# Side-chain swaps in a minibinder for a MurR/RpiR family regulator

A surface that mixes nonpolar and charged side chains poses a chemical problem: a binder must cover the greasy parts without burying a charge that has no partner. The helical site examined here is of this kind. It belongs to a MurR/RpiR family transcriptional regulator from the Streptomyces violaceusniger group, and the sequence used may be a single domain. All structures and outcomes below were computed, and none was measured.

Target sequence: MAEVGQQRRAVHVEAQQHGAAGAARPPGSLDRPGRGRIHETRRSLRADAFAAAVERLLPAEEVMIFGAGPSGIIAEYLALRLNRLGLKARHTADMGFRLPDALVPLSADDVVAIFAPARLFKEIEVIIDHAEEVGAPVVLITDALGPALGDRVAVTLLATLSASGATRETLGSLAVVDALALAVASQLGERALETSELLARLRGHFLPPNSPHYGRDE

Starting 70-residue binder: MDPEFVEAIIDEVIKYRIEILDSSDGGDPEDIFDALDDFFDRIIKRSRGKPPSFDPDEFDAILRDFEDKS

Predicted starting complex, target first:
């Protein structure tokens, strides 16, 4: 029953979020809706909110990143990027009765990041309630939820993310993740460099003796 | 963080994402992921993790070097 209700709500949200959708295009031509999405995302990002988000992430013992459905893929990508920089991170897209297992380890030394373009799932409210109780700051990345949640979170990073349900809808979110990770990298200093070198050594276990190493020569 | 540096980071990421989109017919996702890994690694190694007072000319040089190899 709950799974069916979540699916119906997710589909409803995506339908409500439709903007101009791209039509089928000739092979090799530019994907105008995808380029337009990335440019709209760029125009929507405010430098002060972005810097505040980075500042909250940097001191975290661990960053817990939540995203429902397609946003779960984005959450996983951000966790990967942060871990490669030496900032401990984990992701969850767990819904319903599985979500509490992800929340139990949360403490005041942690930071929660939420990717939520437009739909306010019950899970998001539960996460914010619990983060408030334990004293973990929340960074909310959202297109539409600023009015509903902005007063309850430490940072609202407004971004036009377009939740059309197509793969193009994630291009803006991927760009936001890349920018956050690069900014975090620039601030972590030697920690990011040491982690990058460790990653290259670990990857070396899986390369033949004659292959180039990941991390590349410089 | 210096707002000018924040804007530069965001702009370079947007530019890079668009260049990947324009240069591949949808591209193999594994290739895109590997290119982004290489981009991040070059930034980290060239900057040597320097803080926000990062020299803009040095930053531009790092990005130009990456683009020449991409």
């Amino acid at each position: 029953m709950a799974e069916v209700g979540q699916q119906r709500r997710a589909v409803h949200v995506e339908a409500q979020q439709h903007g101009a959708a791209g039509a089928a295009r000739p092979p090799g031509s530019l994907d105008r809706p995808g380029r337009g999405r990335i440019h709209e995302t760029r125009r929507s990002l405010r430098a002060d909110a972005f810097a505040a988000a980075v500042e909250r992430l940097l001191p975290a013992e661990e960053v817990m990143i939540f995203g429902a459905g397609p946003s779960g893929i984005i959450a996983e990508y951000l966790a990967l990027r942060l871990n490669r920089l030496g900032l401990k991170a984990r992701h969850t897209a767990d819904m319903g009765f599985r979500l509490p297992d992800a929340l139990v380890p949360l403490s005041a030394d942690d930071v929660v990041a939420i990717f939520a373009p437009a739909r306010l799932f019950k899970e998001i409210e539960v996460i914010i309630d619990h983060a408030e109780e334990v004293g973990a700051p929340v960074v909310l990345i959202t297109d539409a939820l600023g009015p509903a949640l902005g007063d309850r979170v430490a940072v609202t990073l407004l971004a036009t993310l377009s939740a059309s349900g197509a793969t193009r809808e994630t291009l803006g979110s991927l760009a936001v993740v890349d920018a956050l990770a690069l900014a975090v990298a620039s601030q972590l200093g030697e920690r990011a460099l040491e982690t990058s070198e460790l990653l290259a050594r670990l990857r070396g276990h899986f390369l033949p003796p004659n292959s180039p190493h990941y991390g590349r020569d410089e | 963080m210096d707002p000018e540096f924040v804007e530069a980071i965001i702009d370079e990421v947007i530019k890079y994402r668009i260049e990947i989109l324009d240069s591949s017919d949808g591209g193999d996702p594994e290739d895109i992921f590997d290119a982004l890994d290489d981009f991040f690694d070059r930034i980290i190694k060239r900057s040597r993790g320097k803080p926000p007072s990062f020299d803009p000319d040095e930053f531009d040089a790092i990005l130009r070097d990456f683009e020449d190899k991409s």

Each round made one or two swaps in the best design so far. The starting binder could not be placed reliably on the target.

## Round 1: Glu7Arg

The complex with the binder bearing Glu7Arg was predicted to be looser than with the starting design. The swap reversed a charge in the binder's first helix. Neither version had a dependable pose, so no contact could explain the decline, and Glu7 stayed.

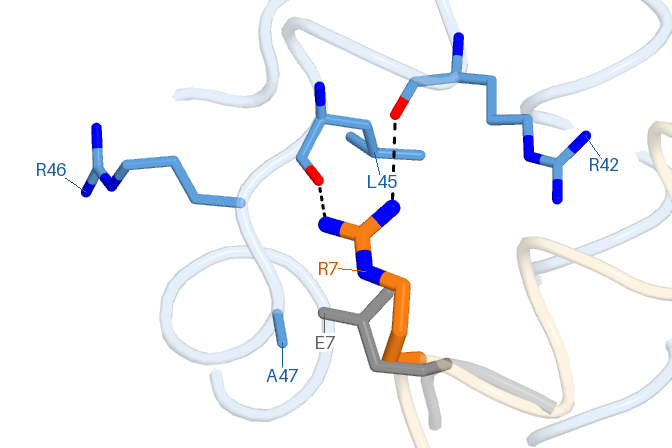
Glu7Arg near target Arg42, Leu45, Arg46 and Ala47, with the old side chain gray, the new one orange and target residues blue. Throughout, dashed lines are the polar contacts of just the one model drawn; the description keeps to bonds found in a majority of the models.

## Round 2: Asp11Gln

The Asp11Gln variant's predicted affinity decreased. A longer, neutral amide replaced an acid in the first helix. With the pose uncertain before and after, the cause remained unknown, and the swap was dropped.

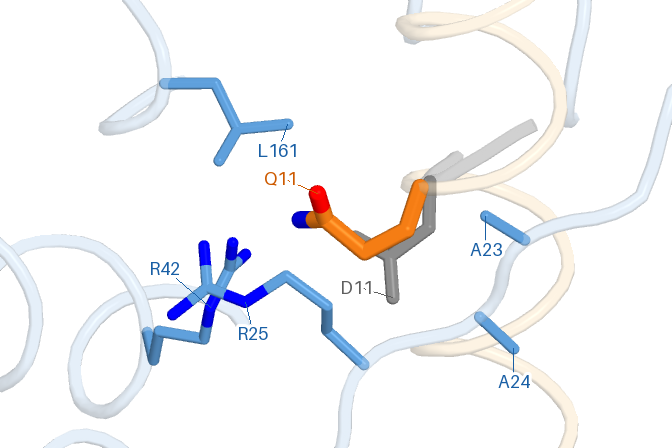
Asp11Gln near target Arg25, Arg42 and Leu161, with the old binder laid onto the new pose.

## Round 3: Glu7Asp

Following Glu7Asp, modelled affinity was roughly maintained, and the starting design was kept. Shortening the acid was thus tolerated where reversing its charge was not. This suggested that charge mattered more than reach, although the binder's placement was still unresolved.

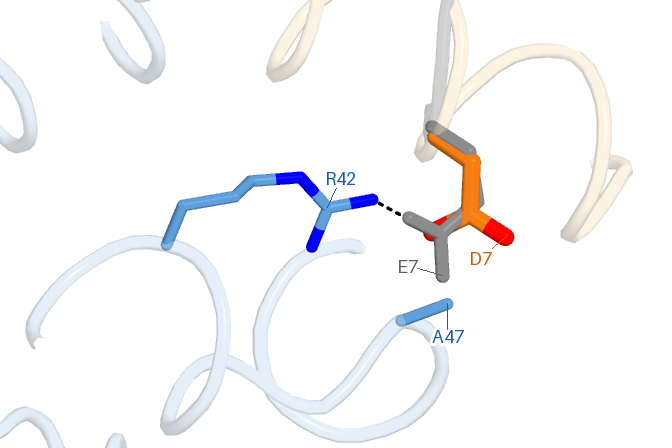
Glu7Asp beside target Arg42 and Ala47.

## Round 4: Phe39Ala and Phe40His

Against the starting design, the variant with Phe39Ala and Phe40His lost on predicted affinity. Neighboring rings in the binder's second helix gave way to a methyl group and a polar imidazole. Reduced nonpolar surface may have been the cost, but no trustworthy pose emerged to show it. Both swaps were discarded.

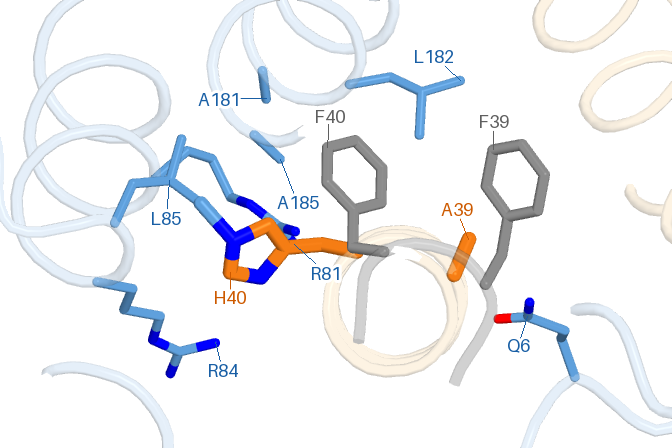
Phe39Ala and Phe40His with target Arg81, Arg84, Leu85 and Leu182.

## Round 5: Leu36Met

The complex formed with Leu36Met was predicted to be tighter, and this variant became the best design so far. The binder now adopted a defined pose, with Met36 in its second helix resting against target Asp178. Methionine is unbranched and flexible, and may have fitted beside that acid more easily than leucine.

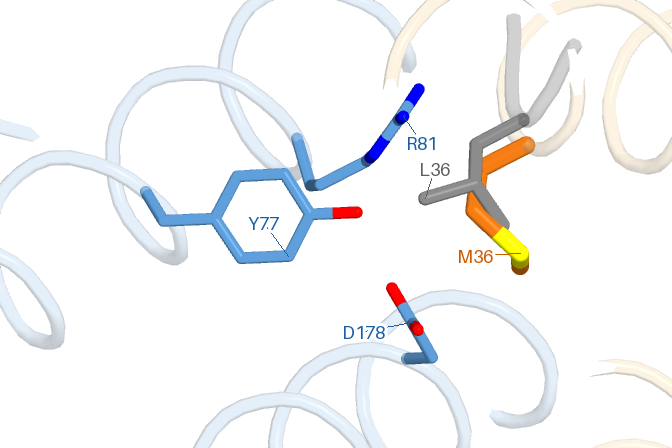
Leu36Met among target Tyr77, Arg81 and Asp178.

## Round 6: Asp37Glu and Phe39Ile

With Asp37Glu and Phe39Ile, computed affinity decreased, and neither was retained. Binder Asp37 had formed salt bridges with target Arg81, Arg84 and Arg203, while binder Phe39 lay against target Leu182. The variant had no reliable pose. A longer acid may have fitted the arginine cluster poorly, or isoleucine may have covered the leucine less well.

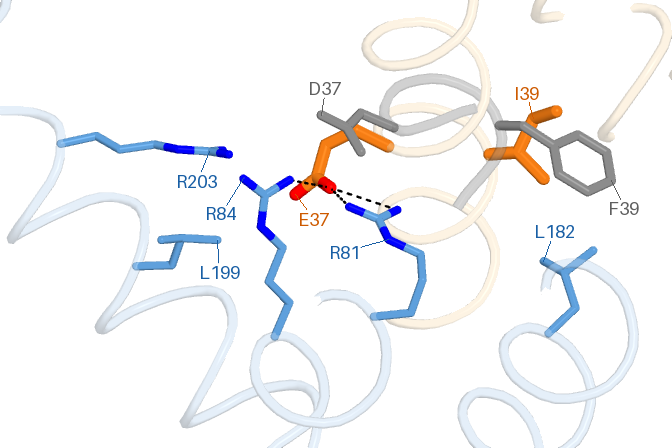
Asp37Glu and Phe39Ile with target Arg81, Arg84, Arg203 and Leu182.

## Round 7: Glu7Pro and Ile18Leu

After Glu7Pro and Ile18Leu, predicted affinity fell relative to the best design so far, which stood. Binder Glu7 had paired with target Arg42 and touched Ala47, and binder Ile18 had contacted target Arg35, Ile38 and His39. The pose became uncertain. Proline removes the charge and disrupts helical hydrogen bonding, making it the likelier cause, although it was not tested alone.

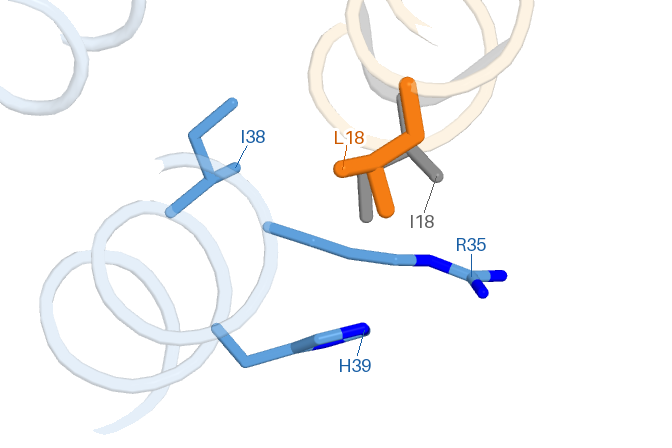
Ile18Leu near target Arg35, Ile38 and His39, with the variant laid onto the earlier design's pose.

## Round 8: Leu21Ile and Asp22Ser

The variant carrying Leu21Ile and Asp22Ser lost on modelled affinity and was set aside. In the first helix, Leu21 had lain against target Arg32, Gly34 and Arg35, with a backbone hydrogen bond to Arg32. Binder Asp22 had formed a salt bridge with Arg35. The variant could not be positioned with confidence, perhaps because serine cannot form that bridge or because isoleucine branches close to the backbone.

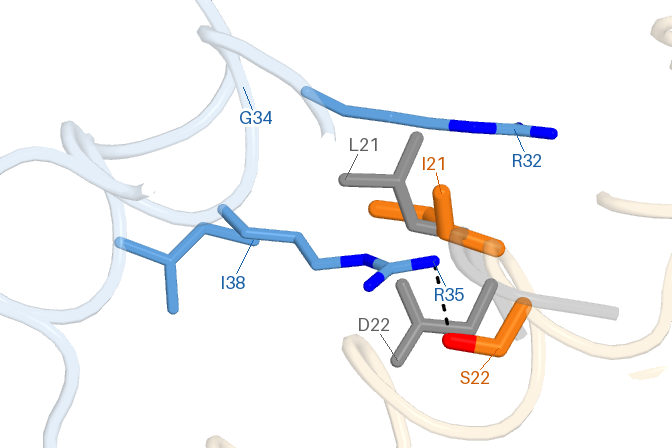
Leu21Ile and Asp22Ser near target Arg32, Gly34, Arg35 and Ile38.

## Round 9: Leu21His and Phe40His

The complex bearing Leu21His and Phe40His was predicted to be tighter, and both were carried forward. Binder His21 gave up the leucine's contacts around target Arg32 and only grazed target Leu30 and Leu171. Binder His40 kept the phenylalanine's contacts with target Arg81, Asp178 and Leu182, lost Ala181, and added a hydrogen bond to Asp178. Elsewhere, binder Asp11 reached target Arg42, while several first-helix contacts lapsed.

A ring able to donate a hydrogen bond plausibly suited the acid, though the credit could not be divided. Phe40His had also appeared in the unfavorable pair of round 4, so its partner swap or the surrounding sequence probably mattered.

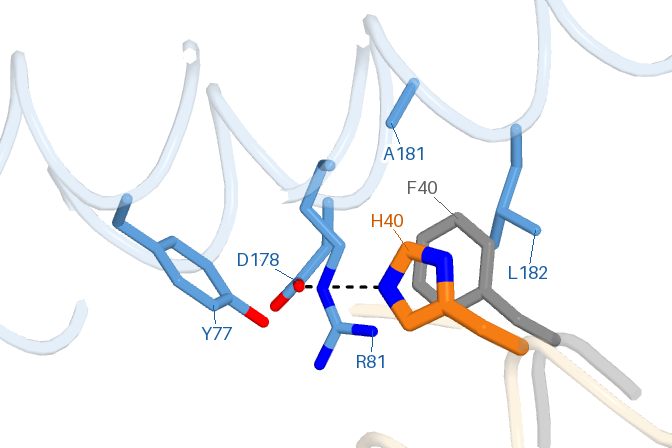
Phe40His with target Tyr77, Arg81, Asp178, Ala181 and Leu182.

## Round 10: Ile9Leu and Lys45Arg

Predicted affinity increased with Ile9Leu and Lys45Arg, and both were kept. In the first helix, Leu9 retained contact with target Leu182 and Ala183 but not Ala179. In the second, Arg45 brushed target Leu193 as the lysine had, and exchanged a marginal contact with target Ser196 for one with Arg216. These contacts did not explain the gain, though leucine's greater helix propensity may have helped.

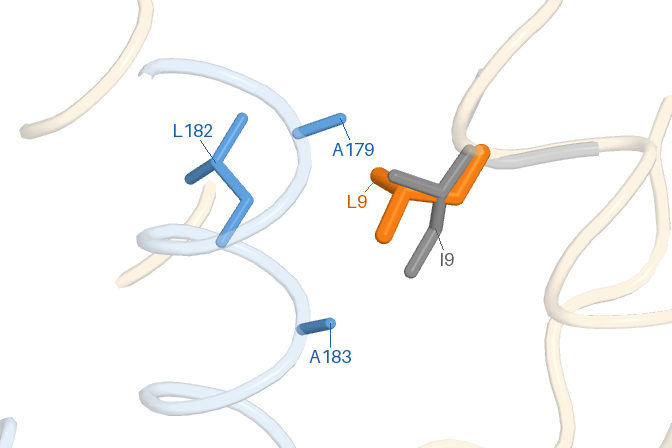
Ile9Leu beside target Ala179, Leu182 and Ala183.

## Round 11: Met36Leu and Arg48Tyr

Following Met36Leu and Arg48Tyr, computed affinity dropped sharply, and both were rejected. Binder Met36 had touched target Asp178, whereas Arg48, in a binder loop, had only skimmed target Leu193. The defined pose disappeared. Together with round 5, this pointed to the return of leucine, although tyrosine may have contributed.

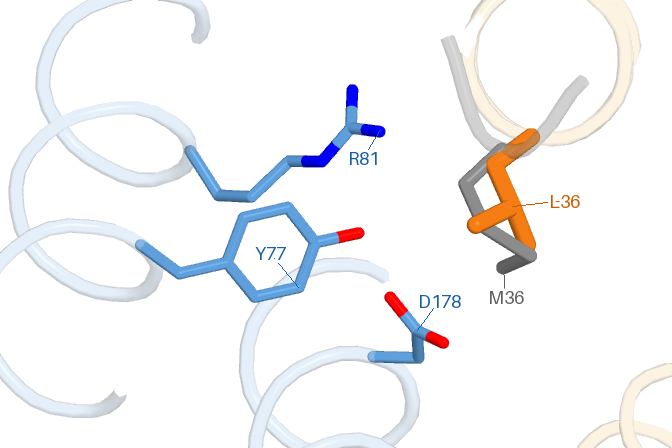
Met36Leu among target Tyr77, Arg81 and Asp178.

## Round 12: Leu9Asn

Against the best design so far, Leu9Asn lost heavily on predicted affinity and was not adopted. Binder Leu9 had covered target Leu182 and Ala183, and with asparagine no credible pose remained. Those nonpolar side chains offer an amide no hydrogen-bond partner, and asparagine also favors helices less. Since isoleucine had been tolerated, the position appeared to need a hydrophobic residue.

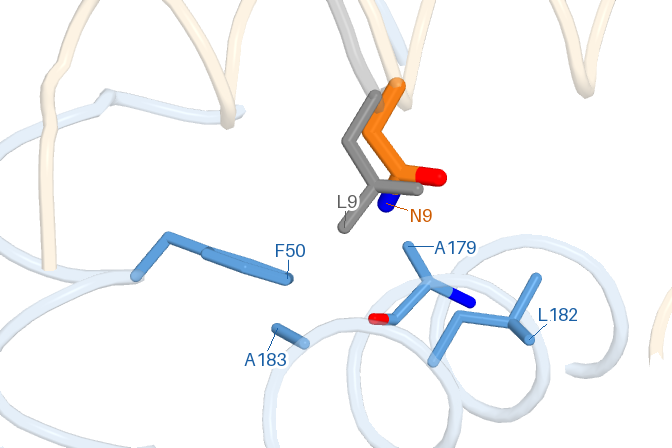
Leu9Asn near target Phe50, Leu182 and Ala183, with the variant laid onto the earlier design's pose.

## Round 13: Pro3Leu and Ile10Leu

With Pro3Leu and Ile10Leu, the modelled complex was tighter, giving a new best design so far. Near the start of the first helix, Pro3 had scarcely reached target Ala47, whereas Leu3 lay against both Ala47 and Asp48. Binder Leu10 met the same target residues as the isoleucine: Arg42, Leu45 and Phe50. Binder Phe33 gained contact with target Val11, while binder Val13 left target Ala175 and binder Met36 left target Asp178. Wider coverage at position 3 may have helped, but neither swap was isolated.

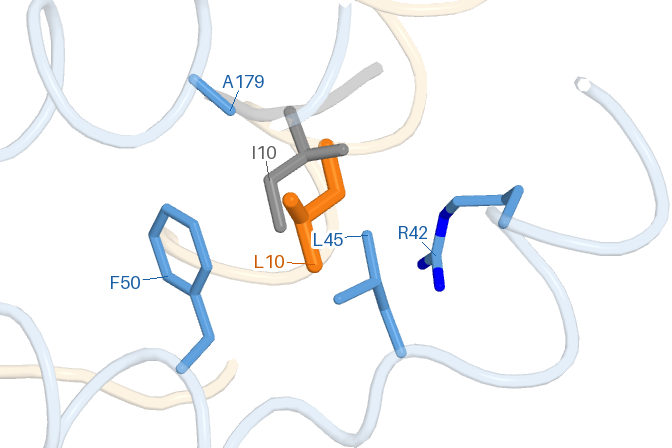
Ile10Leu with target Arg42, Leu45, Phe50 and Ala179.

## Round 14: Met1Arg and His21Met

The expected affinity of the variant with Met1Arg and His21Met decreased greatly, and it was discarded. The binder's terminal Met1 had lain against target Val54, Ala183 and Gln187, and its His21 against target Gln17 and Leu171. Neither replacement held a consistent contact, and the pose shifted. Binder Arg17 lost its salt bridge to target Glu14, and binder Pro29 and Phe33 left target Ala15 and Gln7, respectively. A charge may have been unwelcome on the largely nonpolar patch under Met1, but losing the histidine could also have been responsible.

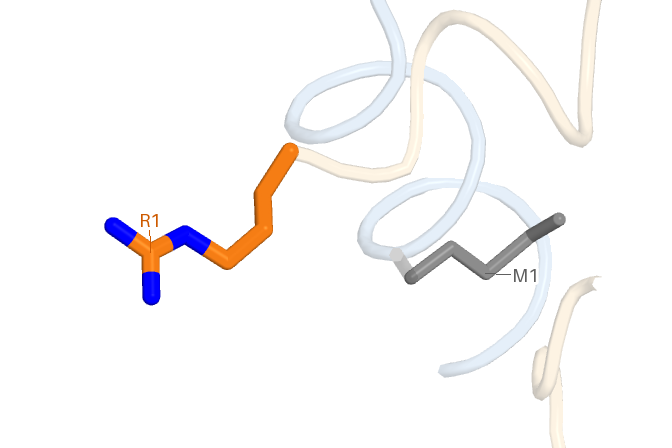
Met1Arg, with the old binder laid onto the new pose and no target residue near enough to draw.

## Round 15: Ile18His and His21Ile

After Ile18His and His21Ile, predicted affinity was far below that of the best design so far, which was retained. Binder Ile18 had contacted target Arg35, Ile38 and His39, but His18 found no lasting partner. Binder Ile21 lost target Gln17 and only grazed Leu171. The salt bridge from binder Arg17 to target Glu14 broke again, suggesting that this end of the first helix depended on one or both replaced residues. As in round 14, binder Met36 regained target Asp178, so that contact alone did not ensure a favorable prediction.

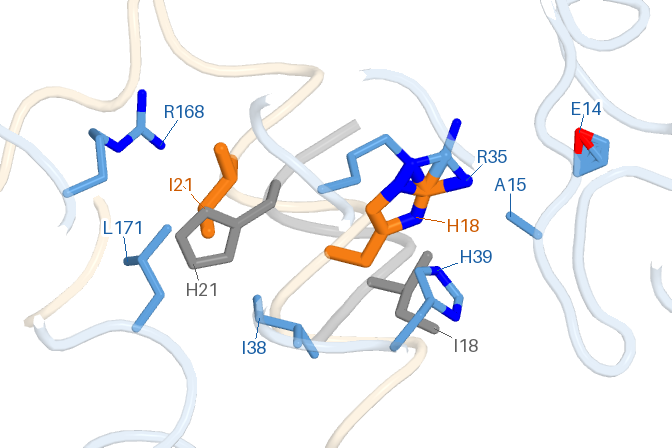
Ile18His and His21Ile near target Glu14, Arg35, Ile38, His39 and Leu171.

## Round 16: Phe5Trp and Ile14Phe

Against the best design so far, the variant with Phe5Trp and Ile14Phe won on predicted affinity, and both first-helix swaps were kept. Trp5 preserved the contact with target Ser186 and added Ala183. Phe14 kept target Ile38 and Arg42 and extended to Thr41, Leu45 and Ala175. Binder Met1 also reached target Ala51 and binder Ile44 reached target Ala185, while binder Pro52 left Ser186. The larger rings probably filled unoccupied space, though their separate contributions were unknown.

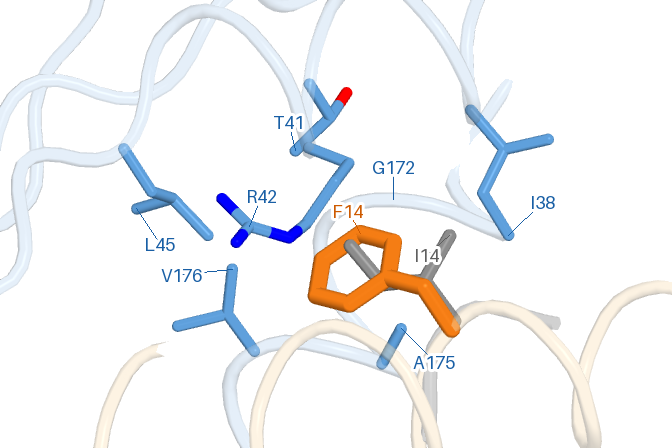
Ile14Phe among target Ile38, Thr41, Arg42, Leu45 and Ala175.

## The final design

The round 16 design was the best overall, with a confidently modelled interface and far stronger predicted binding than the start. It carried Pro3Leu, Phe5Trp, Ile9Leu, Ile10Leu, Ile14Phe, Leu21His, Leu36Met, Phe40His and Lys45Arg.

Final sequence: MDLEWVEALLDEVFKYRIEIHDSSDGGDPEDIFDAMDDFHDRIIRRSRGKPPSFDPDEFDAILRDFEDKS

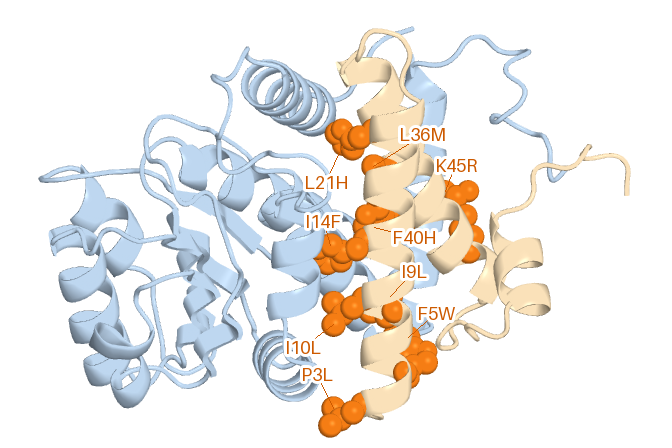
The final complex, with the target pale blue, the binder pale orange and side chains that differ from the start shown as orange spheres.

## What the predictions favor at this site

The predictions favored a hydrophobic face on the binder's first helix. Leu3, Leu9 and Leu10 covered target Ala47, Phe50, Leu45 and Ala183, with large rings at binder positions 5 and 14. Binder Met1 and Ile18 flanked this face, and His21 lay against target Leu171. In the second helix, the preferred residues were a flexible Met36 and a hydrogen-bonding His40 beside target Asp178, with Phe39 against target Leu182.

Complementary charges completed the modelled interface. Binder Glu7 and Asp11 paired with target Arg42, binder Asp37 with target Arg81, Arg84 and Arg203, and binder Arg17 with target Glu14 and Asp178.

Single swaps argued against asparagine at binder position 9, leucine at 36, arginine at 7 and glutamine at 11, the last two without a reliable pose. Proline at 7 and replacements of Met1, Ile18, His21, Asp22, Asp37, Phe39 or Arg48 were disfavored only in pairs, so those cautions are less certain.